User: The target is a collagen triple helix repeat-containing protein from Bacteroidota, possibly just one domain of it.

Target sequence: MKRLFNLILAINLIFLGSCSFNGQDGAPGPQGPRGPQGPAGQNGQDGQEAFVFEYVDLTFSSGNEYSLLLELPNDFEMLESDVVLVYFLYDYFEDEDLDLWRALPQTEFTDFGTLIYNYDFTRFDVNLFMDGNFDLNLLGARFTDNWIARVVVVPGQFTNSRATNPVDYKDYNAVIEYYNISEEHVVTVK

Starting minibinder: MKPLTTREQFLSAARAVNAYLESLRDAIDASGDPPDDLVDEYDTVDDILEAMEAYYGLYYAGMDQ

The predicted pose of the binder on its target:
Amino acid sequence: MKRLFNLILAINLIFLGSCSFNGQDGAPGPQGPRGPQGPAGQNGQDGQEAFVFEYVDLTFSSGNEYSLLLELPNDFEMLESDVVLVYFLYDYFEDEDLDLWRALPQTEFTDFGTLIYNYDFTRFDVNLFMDGNFDLNLLGARFTDNWIARVVVVPGQFTNSRATNPVDYKDYNAVIEYYNISEEHVVTVK
Amino acid sequence: MKPLTTREQFLSAARAVNAYLESLRDAIDASGDPPDDLVDEYDTVDDILEAMEAYYGLYYAGMDQ
């Protein structure tokens, strides 16, 4: 897990300008300005219709009560109409250079019991948390340590006005394709 | 005070192993450049917890889940 984690970060960094994430196929959707608190007029985001923030080294522990507050960058504020999606990196298939992203909430069945990774959000932040039907301090590091998350914020103007879900939000690759997101758009947050 | 049952004693041991794992994580984070032995012990203790979970599943989980 930890070595695979570091390899995923290094590979993504190396290939930011390469072909792996040119899945936009030259037909970008309308470039949506980010304007939760400000008027339209956001600088060129290359047809990007959503924002992606990546958080690394996410560790749940008894010390943080298995809850992590993710602050957005200081110059970014969500609107109440925005949709927030969260994905965990569950695996990396080195031979295929392929990340496995799973949408929260995620249920895990362990031999100690059932746990859930979940989130809630305000217009200022996103809170990740674990919950379960057993004492979470029975869990080993593979459940609690060094998670990578991607938070996708879809501005309300790009959410579906005629159908409930224009794309399967459980499928990260479908979401980034639909909203015109490439790896160069991903902002790593500290 | 009643003695712990075998299941309760096992879970108490698992929690103690988790507390040790968290102390190893804290030591790793405080180091900034942790020695290999410390990282190896962290990984080994995590493997021990995984084995304890599997054991619990084989011998206890059908009783209380």

Reply: All structures and binding outcomes here are computed predictions, and none comes from an assay.

User: What does the replacement E50D do in the binder's second helix?

Reply: It scores below the starting design, which stays the current lead. E50 lies against the target's R142 and forms a salt bridge with it, whereas the D50 design has no reliable pose. Aspartate keeps the charge but is one carbon shorter, so reach may matter in this arrangement.

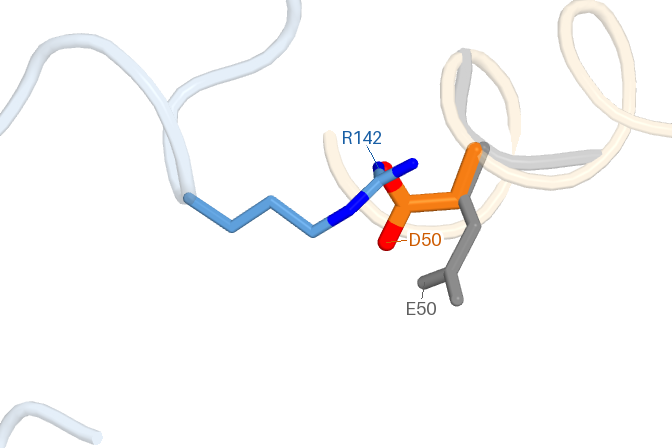
E50D beside the target's R142, with the old side chain gray, the new one orange and target residues blue. Throughout, dashed lines are the polar contacts of just the one model drawn; the discussion ignores those that don't recur across predictions.

User: How about D43Y, in the same helix?

Reply: That design scores far below the current lead. D43 only grazes the target's K2, and with tyrosine the binder cannot be placed with confidence. Losing so faint a contact hardly explains the drop, though a bulky, uncharged ring may be difficult to accommodate here.

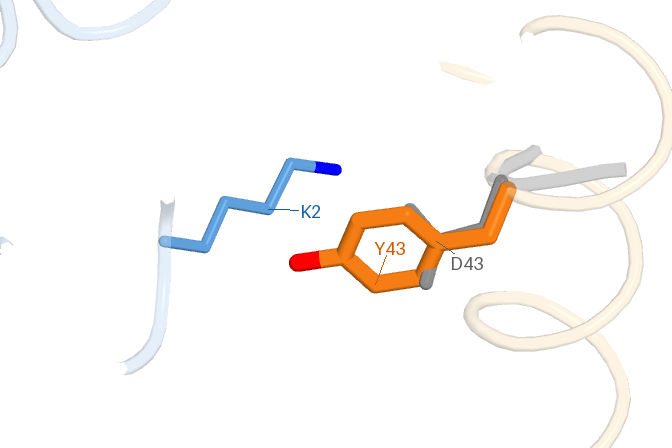
D43Y near the target's K2.

User: And Y56L, further along that helix?

Reply: It also lands far below the current lead. Y56 rests against the target's D111 and F112, and the leucine design yields no dependable complex. A broad aromatic face probably covers this loop in a way that a smaller, branched side chain cannot.

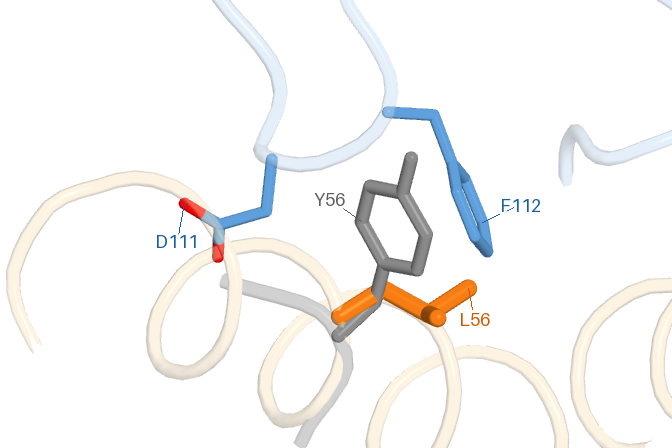
Y56L with the target's D111 and F112.

User: What happens with L21R in the first helix?

Reply: This design scores above the starting one and becomes the current lead. L21 lies over the target's G140 and A141. Arginine keeps that packing and adds hydrogen bonds to the target's L139 backbone and T144, plus a salt bridge with D145. Its long stem seems to do the leucine's job while its charged tip reaches polar partners.

Nearby, the binder's E22 now touches the target's S61, and the binder's R25 gains hydrogen bonds to T59 and N146. The binder's R25 and Y42 stop packing against the target's D145 and A141, respectively.

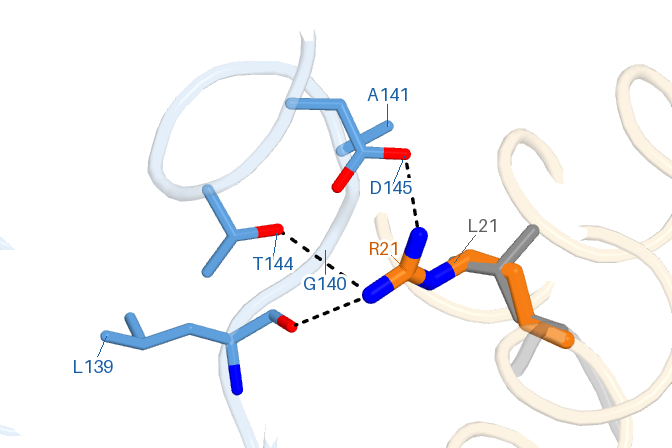
L21R among the target's L139, G140, A141, T144 and D145.

User: With R21 in place, how does A54P fare?

Reply: It scores far below the current lead. A54 makes only glancing contact with the target's D111, and the proline design has no trustworthy pose. Proline lacks the backbone NH that a helix needs, so it may distort the stretch carrying the binder's E53 and Y56.

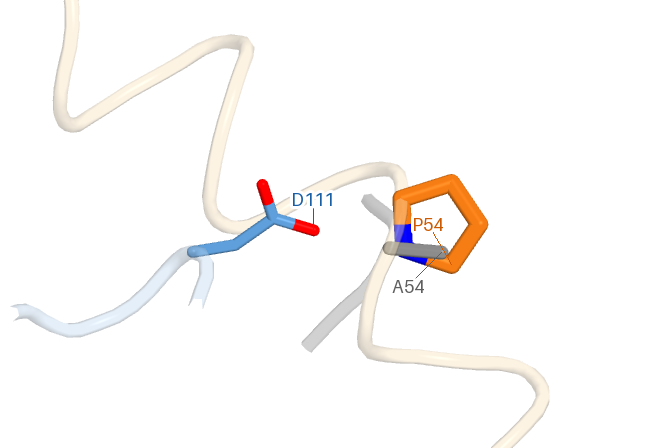
A54P near the target's D111.

User: What about D46S in the second helix?

Reply: The result is far below the current lead. D46 sits against the target's A141 and hydrogen bonds to its backbone, while serine leaves the binder's placement uncertain. Serine can form hydrogen bonds too, but may be too short to make this one.

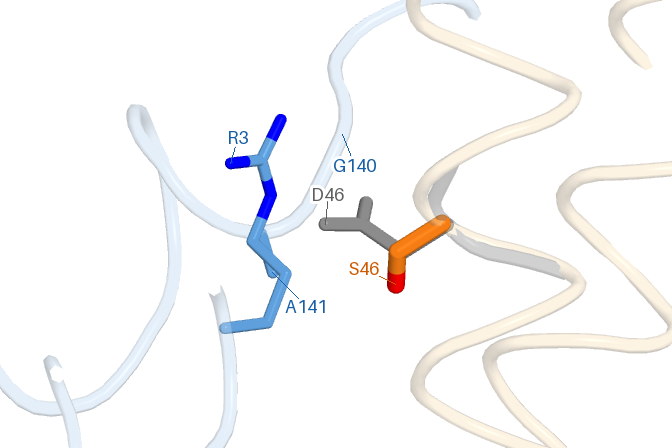
D46S with the target's R3, G140 and A141.

User: How does E53L compare?

Reply: Leucine there scores far below the current lead. E53 packs against the target's D111 and F112, hydrogen bonds to the D111 backbone and forms a salt bridge with R142. No credible pose emerges for L53. The replacement removes a negative charge close to that of D111, but the polar bonds that leucine cannot make probably count for more.

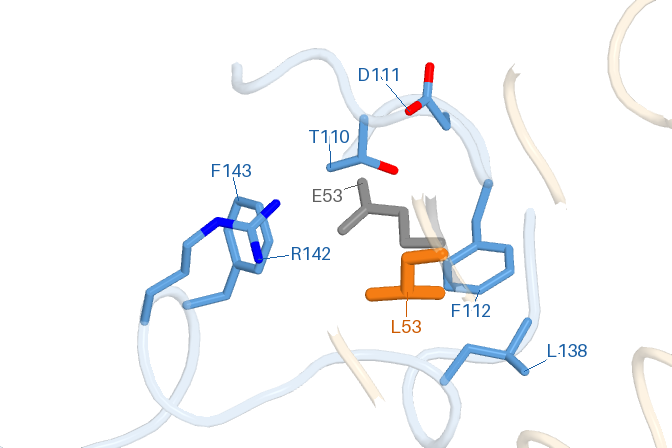
E53L among the target's T110, D111, F112, L138, R142 and F143.

User: Back in the first helix, what does E22I do?

Reply: It scores about level with the current lead, which stays in place. E22 touches the target's S61 and hydrogen bonds to both the side chain and backbone of S62. Isoleucine holds no lasting contact, and the pose shifts. The binder's R25 regains packing on the target's D145 but loses its bond to T59, while the binder's R21 loses its bond to T144 and R15 its packing on N137. The glutamate's hydrogen bonds appear dispensable.

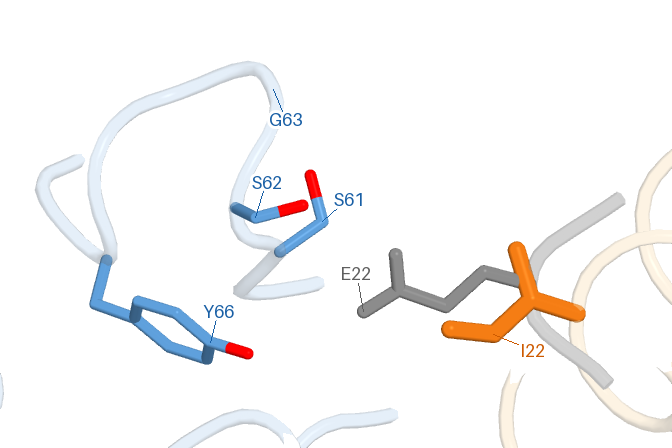
E22I beside the target's S61, S62, G63 and Y66.

User: And Y42I in the second helix?

Reply: That replacement puts the design far below the current lead. Y42 hydrogen bonds to the target's D145. Isoleucine makes no stable contact with the target, and the binder adopts a different pose. The tyrosine's length and hydroxyl may help set the binder's orientation.

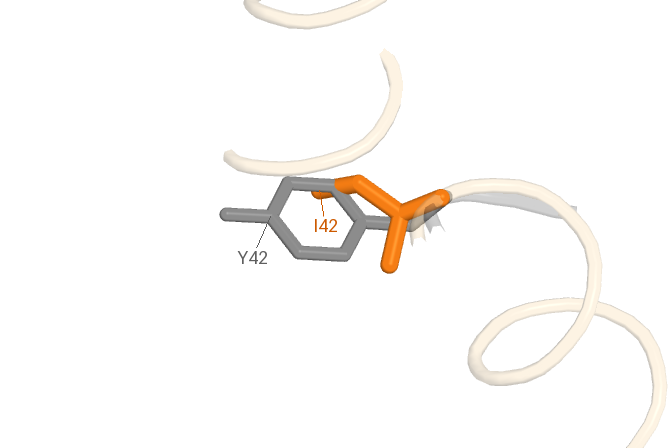
Y42I, with no target residue close enough to be drawn.

User: What if position 21 changes again, with R21H?

Reply: Histidine scores far below the current lead. R21 spans the target's L139, G140, A141, T144 and D145, whereas H21 gives no well-defined complex. Shorter, more rigid and mostly uncharged, histidine probably reproduces neither the arginine's salt bridge nor the packing that both leucine and arginine provide.

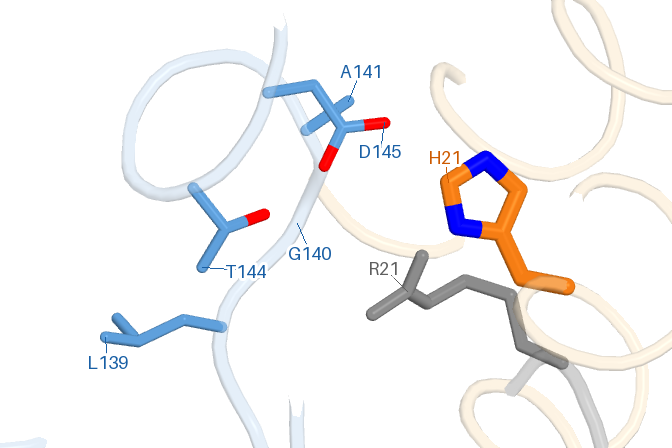
R21H among the target's L139, G140, A141, T144 and D145.

User: How does D43F do?

Reply: It falls far below the current lead, in which D43 lies against the target's R3. As with tyrosine, the prediction settles on no reliable pose. Both rings add bulk and remove a negative charge near the target's basic N-terminus, and these designs cannot tell us which change matters.

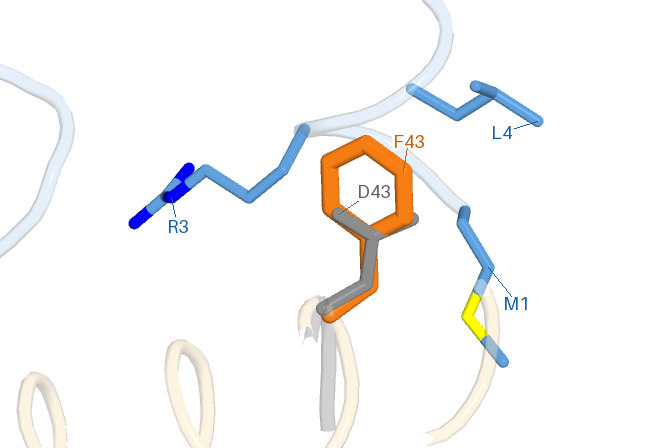
D43F near the target's M1, R3 and L4.

User: What comes of L49S, in the middle of the second helix?

Reply: The design scores far above the current lead and takes its place. L49 packs against the target's G140, while serine only brushes L138, L139 and G140. The pose shifts, and the binder's N18 gains a hydrogen bond to the target's L138 backbone. The binder's R25 loses its bond to T59 and its salt bridge with D145, and E50 keeps its salt bridge with R142 without packing against it.

A smaller side chain may let the target's loop settle more comfortably against the helices, though the contacts alone do not account for so large a gain.

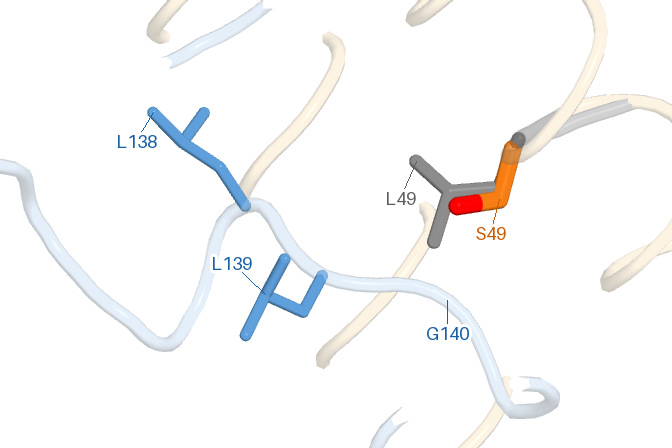
L49S beside the target's L138, L139 and G140.

User: What does E50D do on a binder carrying both R21 and S49?

Reply: This time it scores about even with the current lead, so E50 stays. In a shifted pose, aspartate keeps the salt bridge with the target's R142, though it sits near the like charge of the target's D25. The earlier penalty therefore seems to depend on the surrounding design, with the shorter acid able to reach in this one.

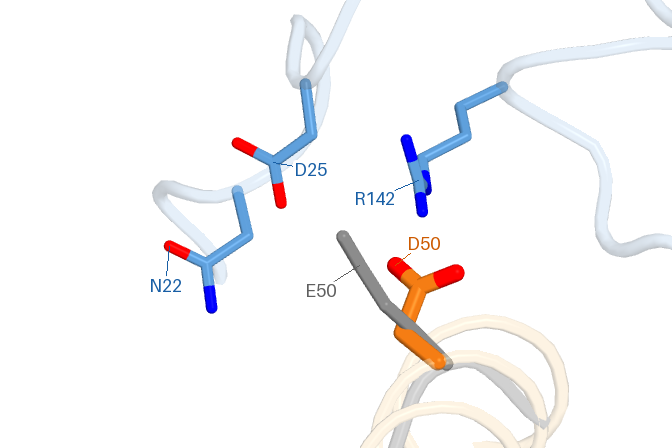
E50D with the target's N22, D25 and R142.

User: And E22H?

Reply: There is little to separate its score from that of the current lead, which is retained. E22 packs against the target's S61 and S62 and hydrogen bonds to S62. Histidine keeps only the S61 contact as the pose shifts, again suggesting that those hydrogen bonds contribute little.

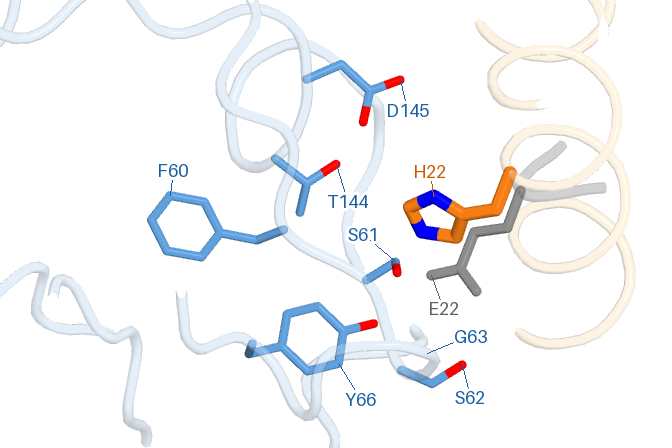
E22H with nearby target residues including S61, S62 and Y66.

User: What about E22Y at the same position?

Reply: Tyrosine scores far below the current lead. The glutamate's contacts with the target's S61 and S62 give way to a complex with no dependable pose. Since isoleucine and histidine drop the same hydrogen bonds at no clear cost, the larger ring is the likelier problem.

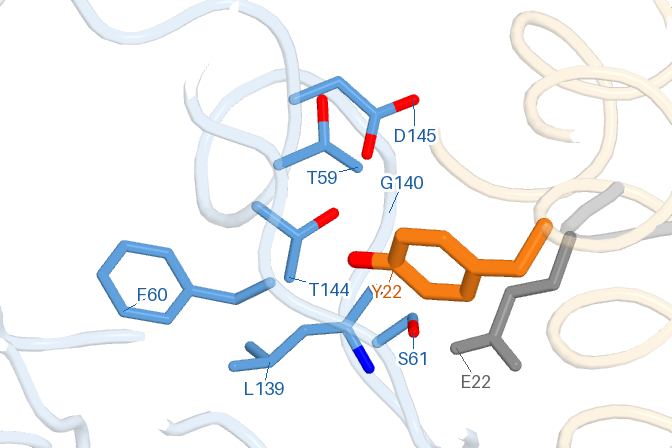
E22Y with nearby target residues including T59, F60, S61 and D145.

User: How does F10W fare, early in the first helix?

Reply: It roughly ties with the current lead and is not carried forward. Neither ring keeps a contact with the target, which may be why the extra bulk is tolerated. As the pose shifts, the binder's R25 recovers its bonds to the target's T59 and D145, and the binder's N18 loses its hydrogen bond to the L139 backbone.

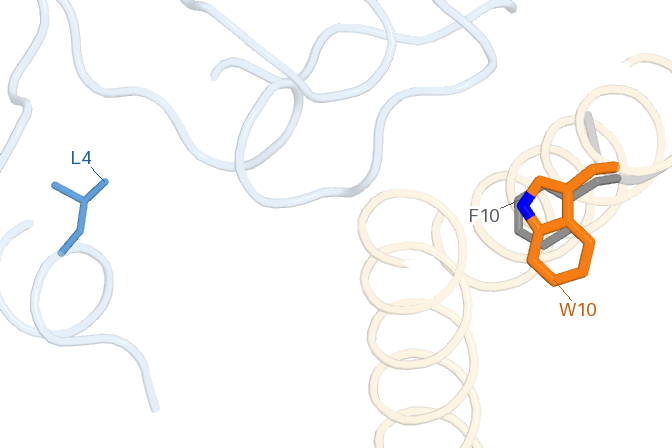
F10W near the target's L4.

User: What does D46N do?

Reply: Its score is about the same, and the current lead keeps D46. Asparagine preserves both the packing against the target's A141 and the hydrogen bond to its backbone. The pose shifts, and the binder's R25 again picks up T59 and D145. Alongside the serine result, this suggests that length and hydrogen bonding matter more than charge, although serine is modelled on an earlier lead.

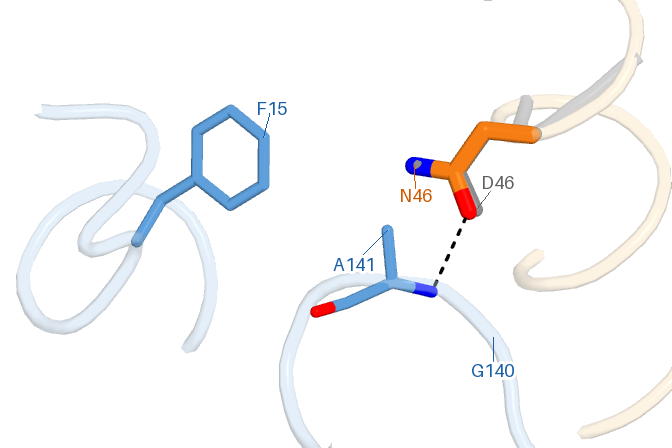
D46N with the target's F15, G140 and A141.

User: And D40M in the second helix?

Reply: It scores on a par with the current lead, which stands. Neither aspartate nor methionine has a lasting contact with the target. The pose shifts and the binder's R25 regains the same bonds to the target's T59 and D145, once more without a clear benefit.

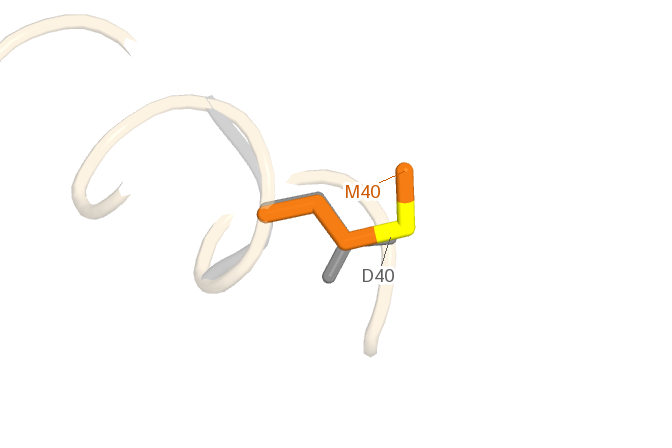
D40M, with no target residue close enough to be drawn.

User: Which design is best overall, and what does this target want from a binder?

Reply: The best carries L21R and L49S. It scores far above the starting design, and its interface is predicted with confidence.

Final sequence: MKPLTTREQFLSAARAVNAYRESLRDAIDASGDPPDDLVDEYDTVDDISEAMEAYYGLYYAGMDQ

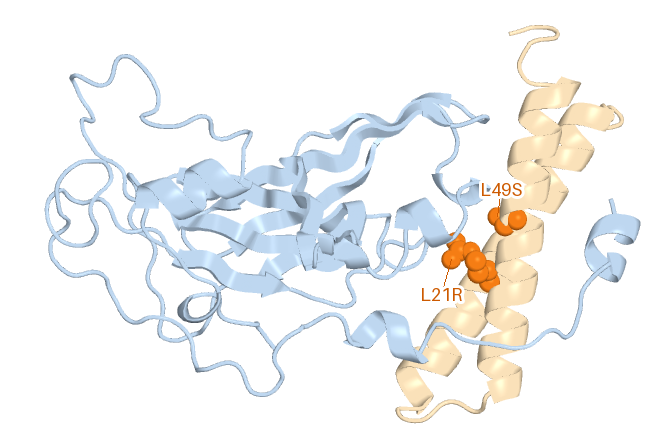
The final complex, with the target pale blue, the binder pale orange and side chains that differ from the start as orange spheres.

The predictions favor a binder that meets the target's stretch from N137 to D145 with well-placed polar groups. At binder position 21 they favor arginine, which covers G140 and A141 while reaching the L139 backbone and D145. Position 49 does better with a small serine than with leucine. Position 46 suits aspartate or asparagine for bonding to the A141 backbone, and position 42 a tyrosine directed at D145.

Around the target's D111, F112 and R142, the favored binder residues are glutamate at 53, tyrosine at 56 and an acid at 50, where either length serves in the final design. The binder's L11 covers the target's F112 and L138, R15 pairs with D135, and N18 bonds to the backbone from N137 to L139, though no replacement tests these three.

Binder positions 10 and 40 tolerate the replacements tried, and 22 accepts isoleucine or histidine. The predictions argue against tyrosine at 22, large aromatic rings at 43, proline at 54, histidine at 21, serine at 46, and swapping Y42, E53 or Y56 for a branched hydrocarbon side chain.